# Fitting a minibinder to a bacterial nucleotidyltransferase domain

How does a small protein grip a surface that is both oily and charged? The site on this target, a bacterial nucleotidyltransferase domain-containing protein, is mostly helical, with aromatic rings and methionines among acidic and basic side chains. A partner must cover the nonpolar patches without stranding charges away from water.

Target sequence: MNIINELVKIAKLDKEILALILFGSITRQENLNDSDVDICIILKSREYSAKHLSYKKLKYLKEFNLDIQIFQQLPIYIKKRVMKEGKILFCKDEDEMYKIAFKTMEEFTDFEHIYRDYLKEVAHAG

Starting binder, 94 residues: DERRERRAARVFEEEMDEQFARARSEEERQDLLVRGVKELAFYVSPEITEEFALSLAEKYGISREFAEAILRAVAAGESFFDADDIRRLMRARR

Predicted complex (target, then binder):
Amino acid sequence: MNIINELVKIAKLDKEILALILFGSITRQENLNDSDVDICIILKSREYSAKHLSYKKLKYLKEFNLDIQIFQQLPIYIKKRVMKEGKILFCKDEDEMYKIAFKTMEEFTDFEHIYRDYLKEVAHAG
Amino acid sequence: DERRERRAARVFEEEMDEQFARARSEEERQDLLVRGVKELAFYVSPEITEEFALSLAEKYGISREFAEAILRAVAAGESFFDADDIRRLMRARR
Repeated sequence: MNIINELVKIAKLDKEILALILFGSITRQENLNDSDVDICIILKSREYSAKHLSYKKLKYLKEFNLDIQIFQQLPIYIKKRVMKEGKILFCKDEDEMYKIAFKTMEEFTDFEHIYRDYLKEVAHAG
Repeated sequence: DERRERRAARVFEEEMDEQFARARSEEERQDLLVRGVKELAFYVSPEITEEFALSLAEKYGISREFAEAILRAVAAGESFFDADDIRRLMRARR
């Protein structure tokens, strides 16, 4: 708890950070004995190089002994989970947050469409 | 908080307007409406979801009956439906 409060203070000062999200097993209360606290940093909407995202992640991993992820690096399935299940620790701009939620849904829909087509092909062939 | 929820709906409507501008068929417009309504329902009340769905349907030439079918599916807690399912349901009721 104290380390998360420290992270929040530092992350609020980072002009590129839009929001800090708590997620993983602790948000679902599935297993506290096996839980890792997963922290997701959502950066403001813009284009980022892979190198920039990795540098940002390492900056926070070096200072905080927490399982820290950058939203923009996550697979679409995990992004969707973060948006639906995550607990917001802070958010600097709610409008931008909802735009990200919408775009995550769009990307996930393309993924789901492909998967649904696969299931239809398997059922038809069967 | 109704103010926060109406903000979410407004943001979703703005994003939807951009997508509707690119839609080339009634089916594409219907597909867009289903996706937007299903997602907004995670963030806002049923009342705001209904307002969003009916307003966009009217704006983009989607029948009120189609929008109401989406809303009934959402209200029933259905999550694995798409526009083809709604179109099929509408045909069966005629």

All structures and changes in binding described here are computed predictions, with no measurement behind them. Each variant carries mutations in the binder and is compared with the reference, the best design so far, which is initially the starting sequence.

## 1. Glu15→Phe

Glu15, in the binder's first helix, lies against target Phe102 and forms a salt bridge with target Lys103. What happens if a ring replaces the acid?

Predicted binding is sharply reduced, and the variant has no reliable placement on the target. Any ring stacking apparently cannot make up for the lost charge and added bulk.

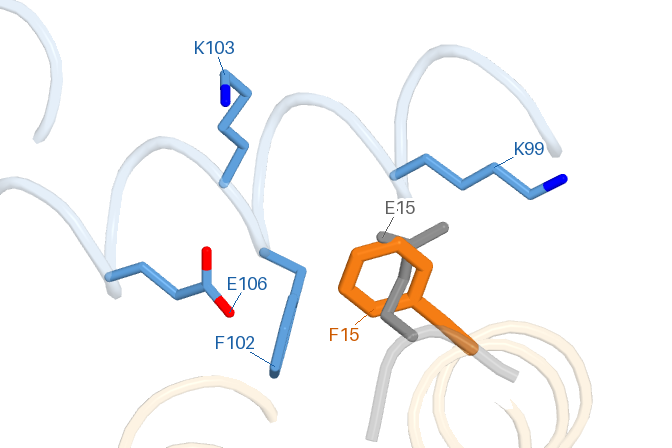
Glu15→Phe near target Lys99, Phe102, Lys103 and Glu106, with the old side chain gray, the new one orange and target residues blue. In every panel, a dashed line is a polar contact in that particular model; the text follows the consensus of the predictions, so the two can differ.

## 2. Glu15→Asp

Aspartate keeps the charge that pairs with target Lys103 but is one carbon shorter. Does that matter?

The predicted effect is strongly negative, and the binding position is again uncertain. Charge alone seems insufficient: glutamate's length may let it both cover target Phe102 and reach the lysine.

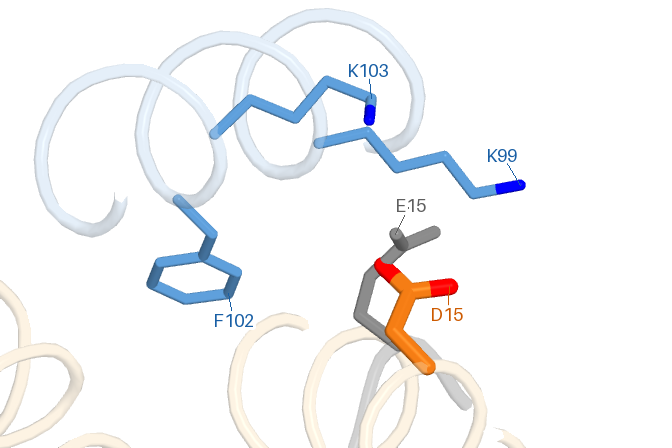
Glu15→Asp beside target Lys99, Phe102 and Lys103.

## 3. Tyr43→Gly

Tyr43, in the binder's second helix, rests on target Tyr98 and Ala101. How does the design fare without this side chain?

The mutation is computed to be highly unfavorable, leaving no trustworthy model of the complex. Glycine probably opens a gap and may also loosen the helix.

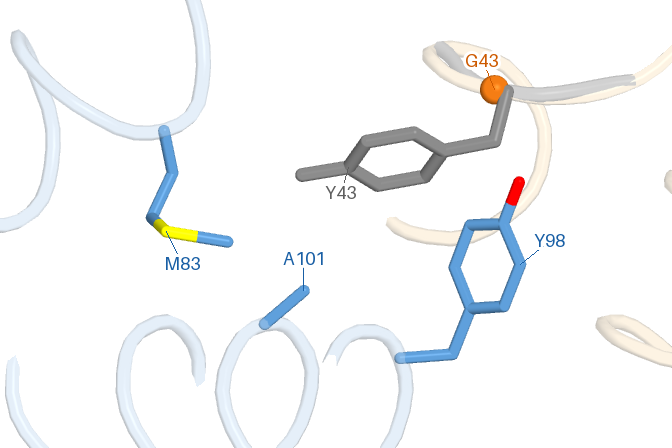
Tyr43→Gly overlaid on the earlier design's pose, near target Met83, Tyr98 and Ala101.

## 4. Phe81→Thr

The binder's Phe81 sits in a loop and makes no lasting contact with the target. What would a small polar residue do here?

Predicted binding is unchanged. Threonine only grazes target Glu112, His113 and Arg116, so little seems gained or lost.

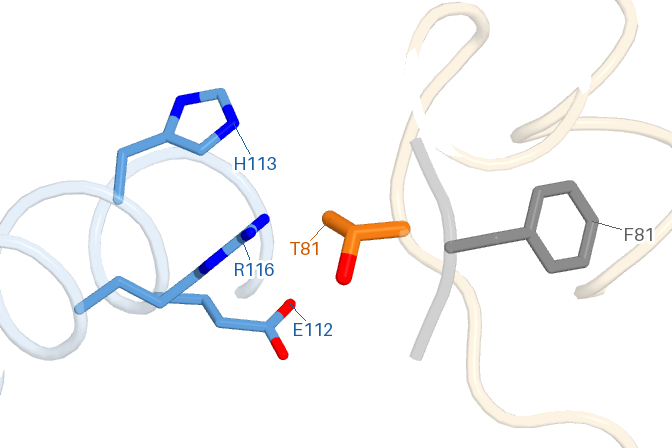
Phe81→Thr with target Glu112, His113 and Arg116.

## 5. Met16→Asp

Met16, in the binder's first helix, presses against target Phe102. Can an acid take its place?

This mutation is predicted to impair binding severely, and no dependable arrangement emerges. A short carboxylate would likely give up water beside the ring while offering little nonpolar surface.

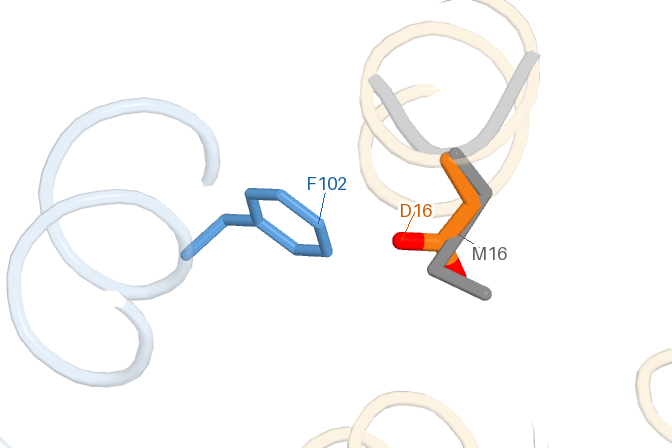
Met16→Asp overlaid on the earlier design's pose, beside target Phe102.

## 6. Glu15→Val

Back at the binder's Glu15, which touches target Phe102 and Lys103, how does a compact nonpolar residue compare?

Predicted binding is reduced, though less than with phenylalanine or aspartate, and the pose is doubtful. All three lack glutamate's combination of reach and charge, a plausible common cause. Why valine costs less is unclear.

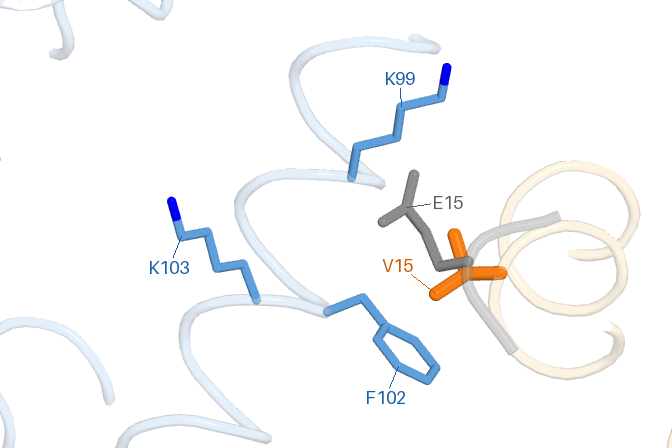
Glu15→Val among target Lys99, Phe102 and Lys103.

## 7. Arg7→Glu + Phe12→Leu

In the binder's first helix, Arg7 forms salt bridges with target Glu94 and Asp95, while Phe12 contacts target Tyr98 and Phe102. What follows from changing both?

The predicted effect is heavily negative, with no credible docking. Glutamate could be repelled by the two acids, and leucine could fit the rings less well, but their shares cannot be separated.

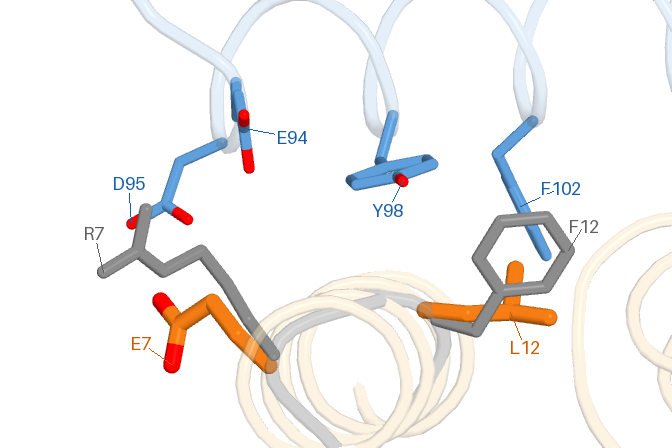
Arg7→Glu + Phe12→Leu overlaid on the earlier design's pose, with target Glu94, Asp95, Tyr98 and Phe102.

## 8. Phe12→His

Histidine offers a smaller, more polar ring against target Tyr98 and Phe102. Can it stand in for the binder's Phe12?

Predicted binding is greatly reduced, and the binder's placement is unresolved. This patch seems to need a large nonpolar face, which histidine does not supply.

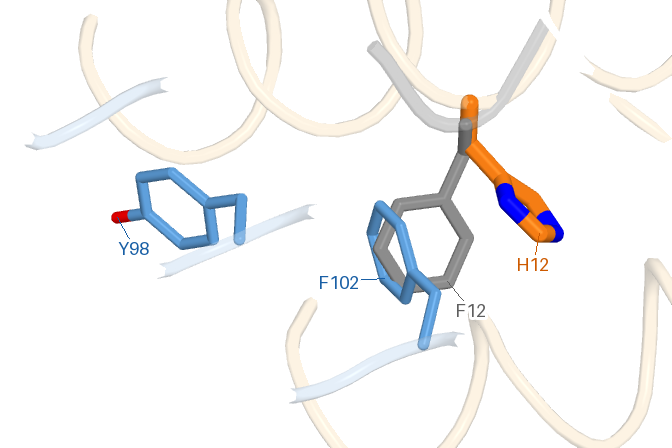
Phe12→His next to target Tyr98 and Phe102.

## 9. Gln19→His

Further along that helix, the binder's Gln19 touches target Phe102 and hydrogen-bonds to target Glu106. How does histidine do here?

Predicted binding holds steady. Histidine keeps both interactions and also leans on Glu106, so it appears to do the same job. The reference retains glutamine.

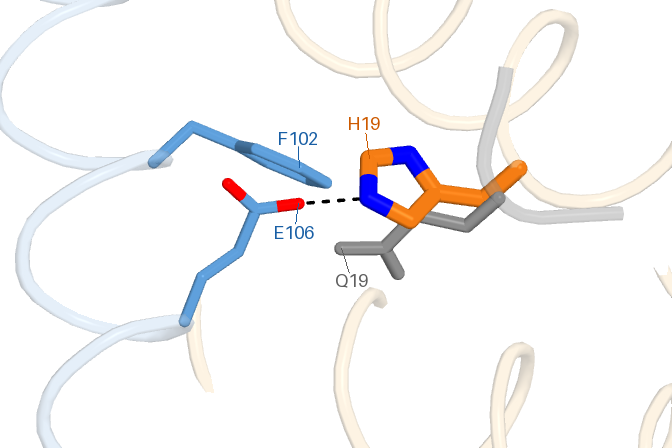
Gln19→His with target Phe102 and Glu106.

## 10. Ser79→Asp

Ser79, in the binder's loop, has no persistent partner on the target. What does a negative charge do there?

It is predicted to improve binding, and this variant becomes the reference. Asp79 forms a salt bridge with target Arg116, and the binder's Phe81 now settles against target Thr109, Glu112 and His113. The gain may owe as much to the loop's seating as to the charge pair.

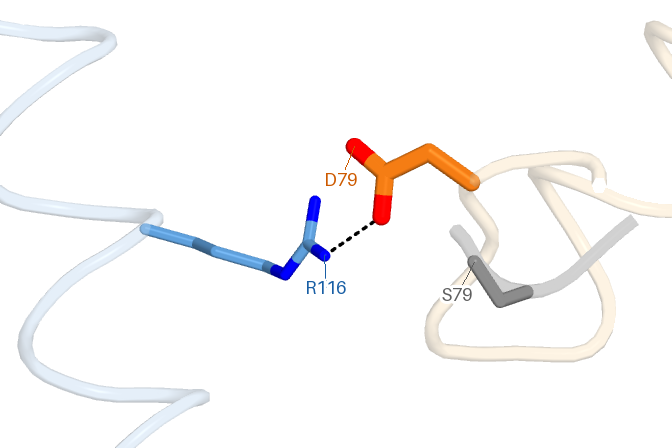
Ser79→Asp beside target Arg116.

## 11. Phe81→Tyr

The binder's Phe81 now lies against target Thr109, Glu112, His113 and Arg116. What does adding a hydroxyl change?

The predicted effect is neutral, so phenylalanine stays. Tyrosine keeps the contacts with Glu112 and Arg116 but drops the other two, suggesting that the ring's exact position matters little here.

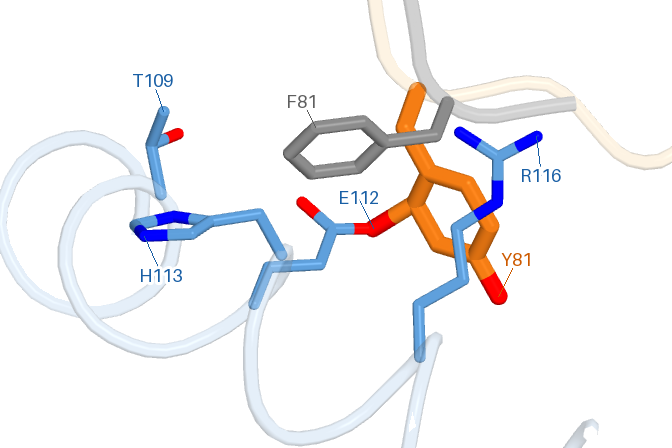
Phe81→Tyr among target Thr109, Glu112, His113 and Arg116.

## 12. Glu39→Gly

Glu39, in the binder's second helix, makes a salt bridge with target Lys80 and rests on target Met105. What if its side chain goes?

Predicted binding is improved, and Gly39 joins Asp79 in the reference. Glycine only brushes Met105, but the binder's Arg7 gains contact with target Tyr98, its Phe12 with target Ala101, and its Arg35 a salt bridge with target Asp110. Meanwhile, binder Tyr43 leaves target Tyr98, and binder Phe81 leaves target Thr109 and His113. Removing bulk may let the helices settle into a fit worth more than the lost interactions.

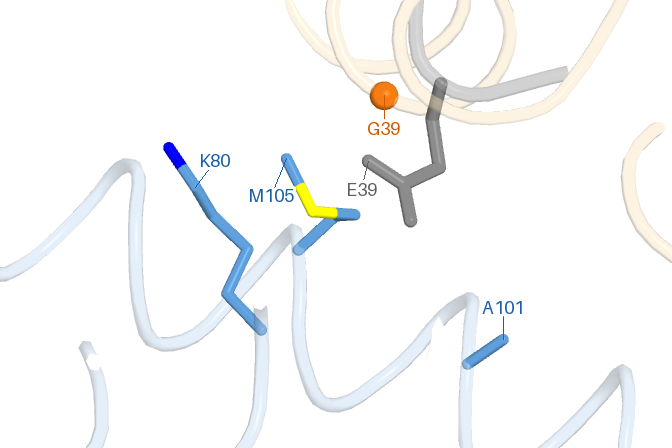
Glu39→Gly near target Lys80, Ala101 and Met105.

## 13. Phe42→Ser + Phe80→Met

Phe42, in the binder's second helix, contacts target Lys80, Lys84 and Met105, and makes a backbone hydrogen bond with Lys84. The binder's loop residue Phe80 only skims target Arg116. What comes of replacing both rings?

The pair is computed to be very unfavorable. Ser42 scarcely reaches Lys84 and Met105, while Met80 gains contact with target Glu112 and a backbone hydrogen bond with Arg116. Lost packing at position 42 is the likelier cause, though neither mutation is tested alone.

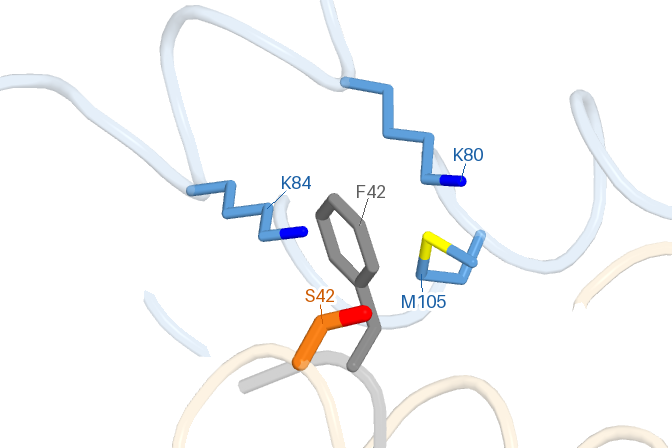
Phe42→Ser with target Lys80, Lys84 and Met105.

## 14. Arg35→Lys

Arg35, in the binder's second helix, lies on target Thr109 and pairs with target Asp110. Are the two basic residues interchangeable?

The predicted effect is negative. Lysine still touches Thr109 but pairs with target Glu106 instead. The binder's Phe42 loses target Met105, although its Arg7 and Arg10 gain interactions with target Glu94 and Asp95, respectively. Arginine's longer reach may hold this helix in a better position.

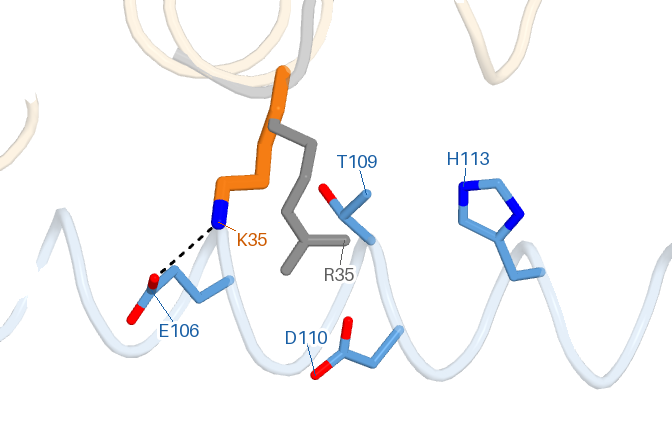
Arg35→Lys near target Glu106, Thr109, Asp110 and His113.

## 15. Ala8→Leu + Asp85→Ser

Ala8, in the binder's first helix, touches target Tyr98, and Asp85, in its fifth, has a salt bridge with target Arg116. How does enlarging one and neutralizing the other play out?

Predicted binding is essentially unchanged, and neither mutation is kept. Leu8 still meets Tyr98, Ser85 loses touch with the target, and binder Tyr43 gains a hydrogen bond to the backbone of target Ala101. The mutations may each be harmless, or they may cancel.

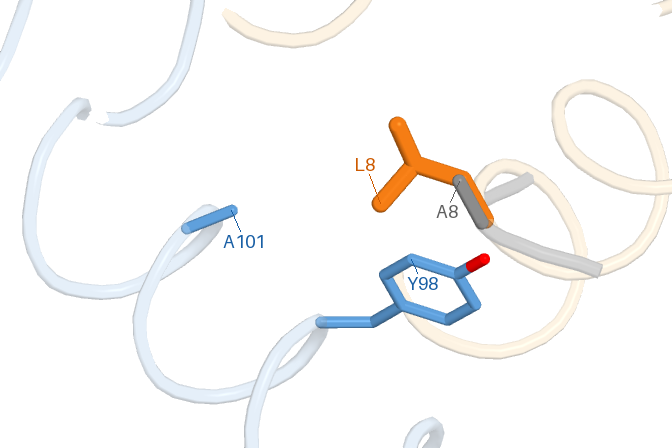
Ala8→Leu beside target Tyr98 and Ala101.

## 16. Tyr43→Leu + Phe81→Tyr

In the reference, binder Tyr43 contacts target Met83, Lys84, Ala101 and Met105, while binder Phe81 hardly reaches target Arg116. What do these two mutations do together?

They are computed to be favorable, and both enter the reference. Leu43 nestles against the two methionines. Tyr81 lies on target Thr109, Asp110 and His113 and hydrogen-bonds to Asp110. The binder's Phe42 trades target Lys84 for Phe108, its Arg35 leaves target Thr109, and its Arg4 and Arg7 gain packing on target Ile88 and Glu94, respectively.

Leucine, unlike glycine, plausibly preserves the nonpolar filling at position 43. Tyr81 alone was neutral in an earlier reference, so neither mutation can claim the gain by itself.

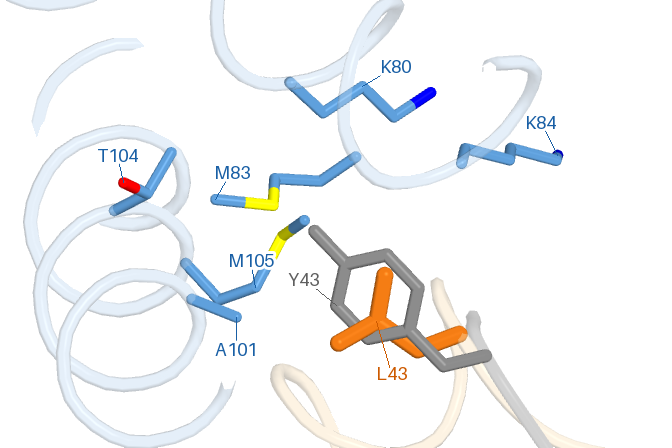
Tyr43→Leu among target Lys80, Met83, Lys84, Ala101, Thr104 and Met105.

## 17. Val11→Asn

Val11, in the binder's first helix, fits against target Asp95, Tyr98 and Lys99. Two of those are charged, so how does a polar residue of similar size fare?

Predicted binding is drastically reduced, and the complex cannot be modelled with confidence. Valine probably covers the ring and the carbon stems of its charged neighbors, where an amide would lack hydrogen-bond partners.

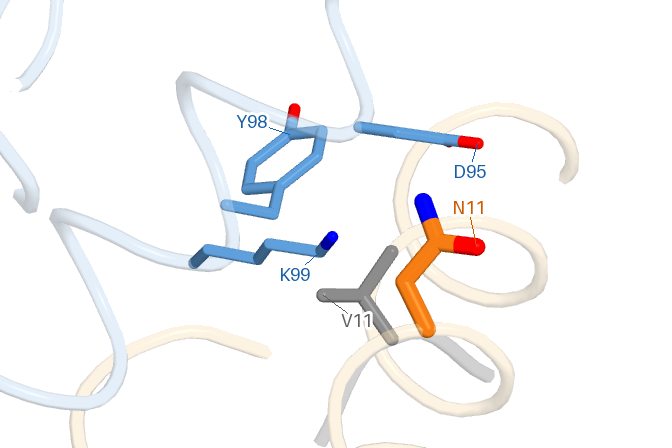
Val11→Asn overlaid on the earlier design's pose, with target Asp95, Tyr98 and Lys99.

## 18. Asp79→Thr

The binder's Asp79 now forms salt bridges with target Arg116 and Lys120. What happens when its charge is removed?

Predicted binding stays about level, and aspartate remains. Thr79 makes only glancing contact with Arg116. Binder Tyr81 shifts from target Thr109 and Asp110 toward Glu112 and Arg116, and binder Arg35 regains Thr109. The loop seems able to find an equally good seat without these salt bridges.

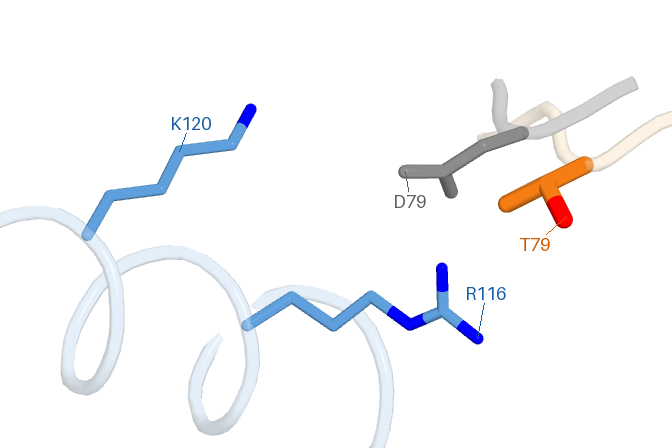
Asp79→Thr beside target Arg116 and Lys120.

## What the target wants from a binder

The best design is variant 16, carrying Glu39→Gly + Tyr43→Leu + Ser79→Asp + Phe81→Tyr. Its predicted binding is greatly improved over the start, and its interface is modelled with confidence.

Final sequence: DERRERRAARVFEEEMDEQFARARSEEERQDLLVRGVKGLAFLVSPEITEEFALSLAEKYGISREFAEAILRAVAAGEDFYDADDIRRLMRARR

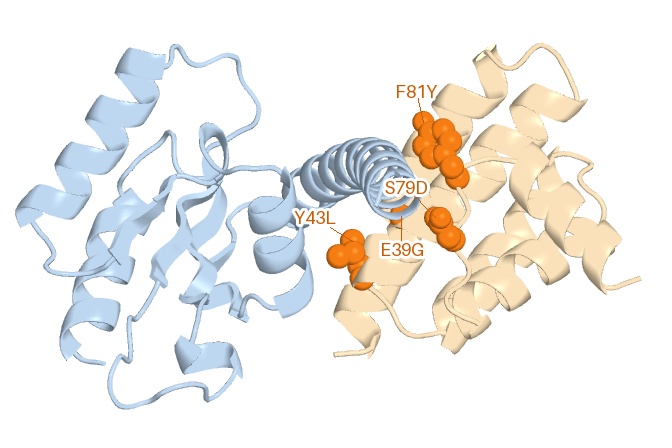
The whole final complex, with the target pale blue, the binder pale orange and side chains that differ from the start as orange spheres.

Along the binder's first helix, the predictions favor nonpolar Val11, Phe12 and Met16 over the patch around target Tyr98 and Phe102. They prefer glutamate at position 15, although in the final model it contacts target Lys99 and Phe102 without the salt bridge to Lys103. Binder Arg4 and Arg7 complement the acidic end of the site, around target Glu94 and Asp95, and position 19 accepts glutamine or histidine as a partner for target Glu106.

In the second helix, the predictions favor glycine over glutamate at 39, with bulky nonpolar Phe42 and Leu43 against the region of target Met83, Met105 and Phe108. Arginine outperforms lysine at 35, though it is not among the final design's main contacts. The loop is more forgiving: binder Asp79 faces target Arg116 and Lys120, and binder Tyr81 meets target Asp110, but alternatives at both positions are computed to do about as well.

The predictions argue against polar replacements at binder positions 11, 12 and 16, against shortening or neutralizing Glu15, and against stripping the side chain from 43 or, less certainly, 42. Overall, they favor close nonpolar packing, with each salt bridge judged by how well it suits the rest of the fit.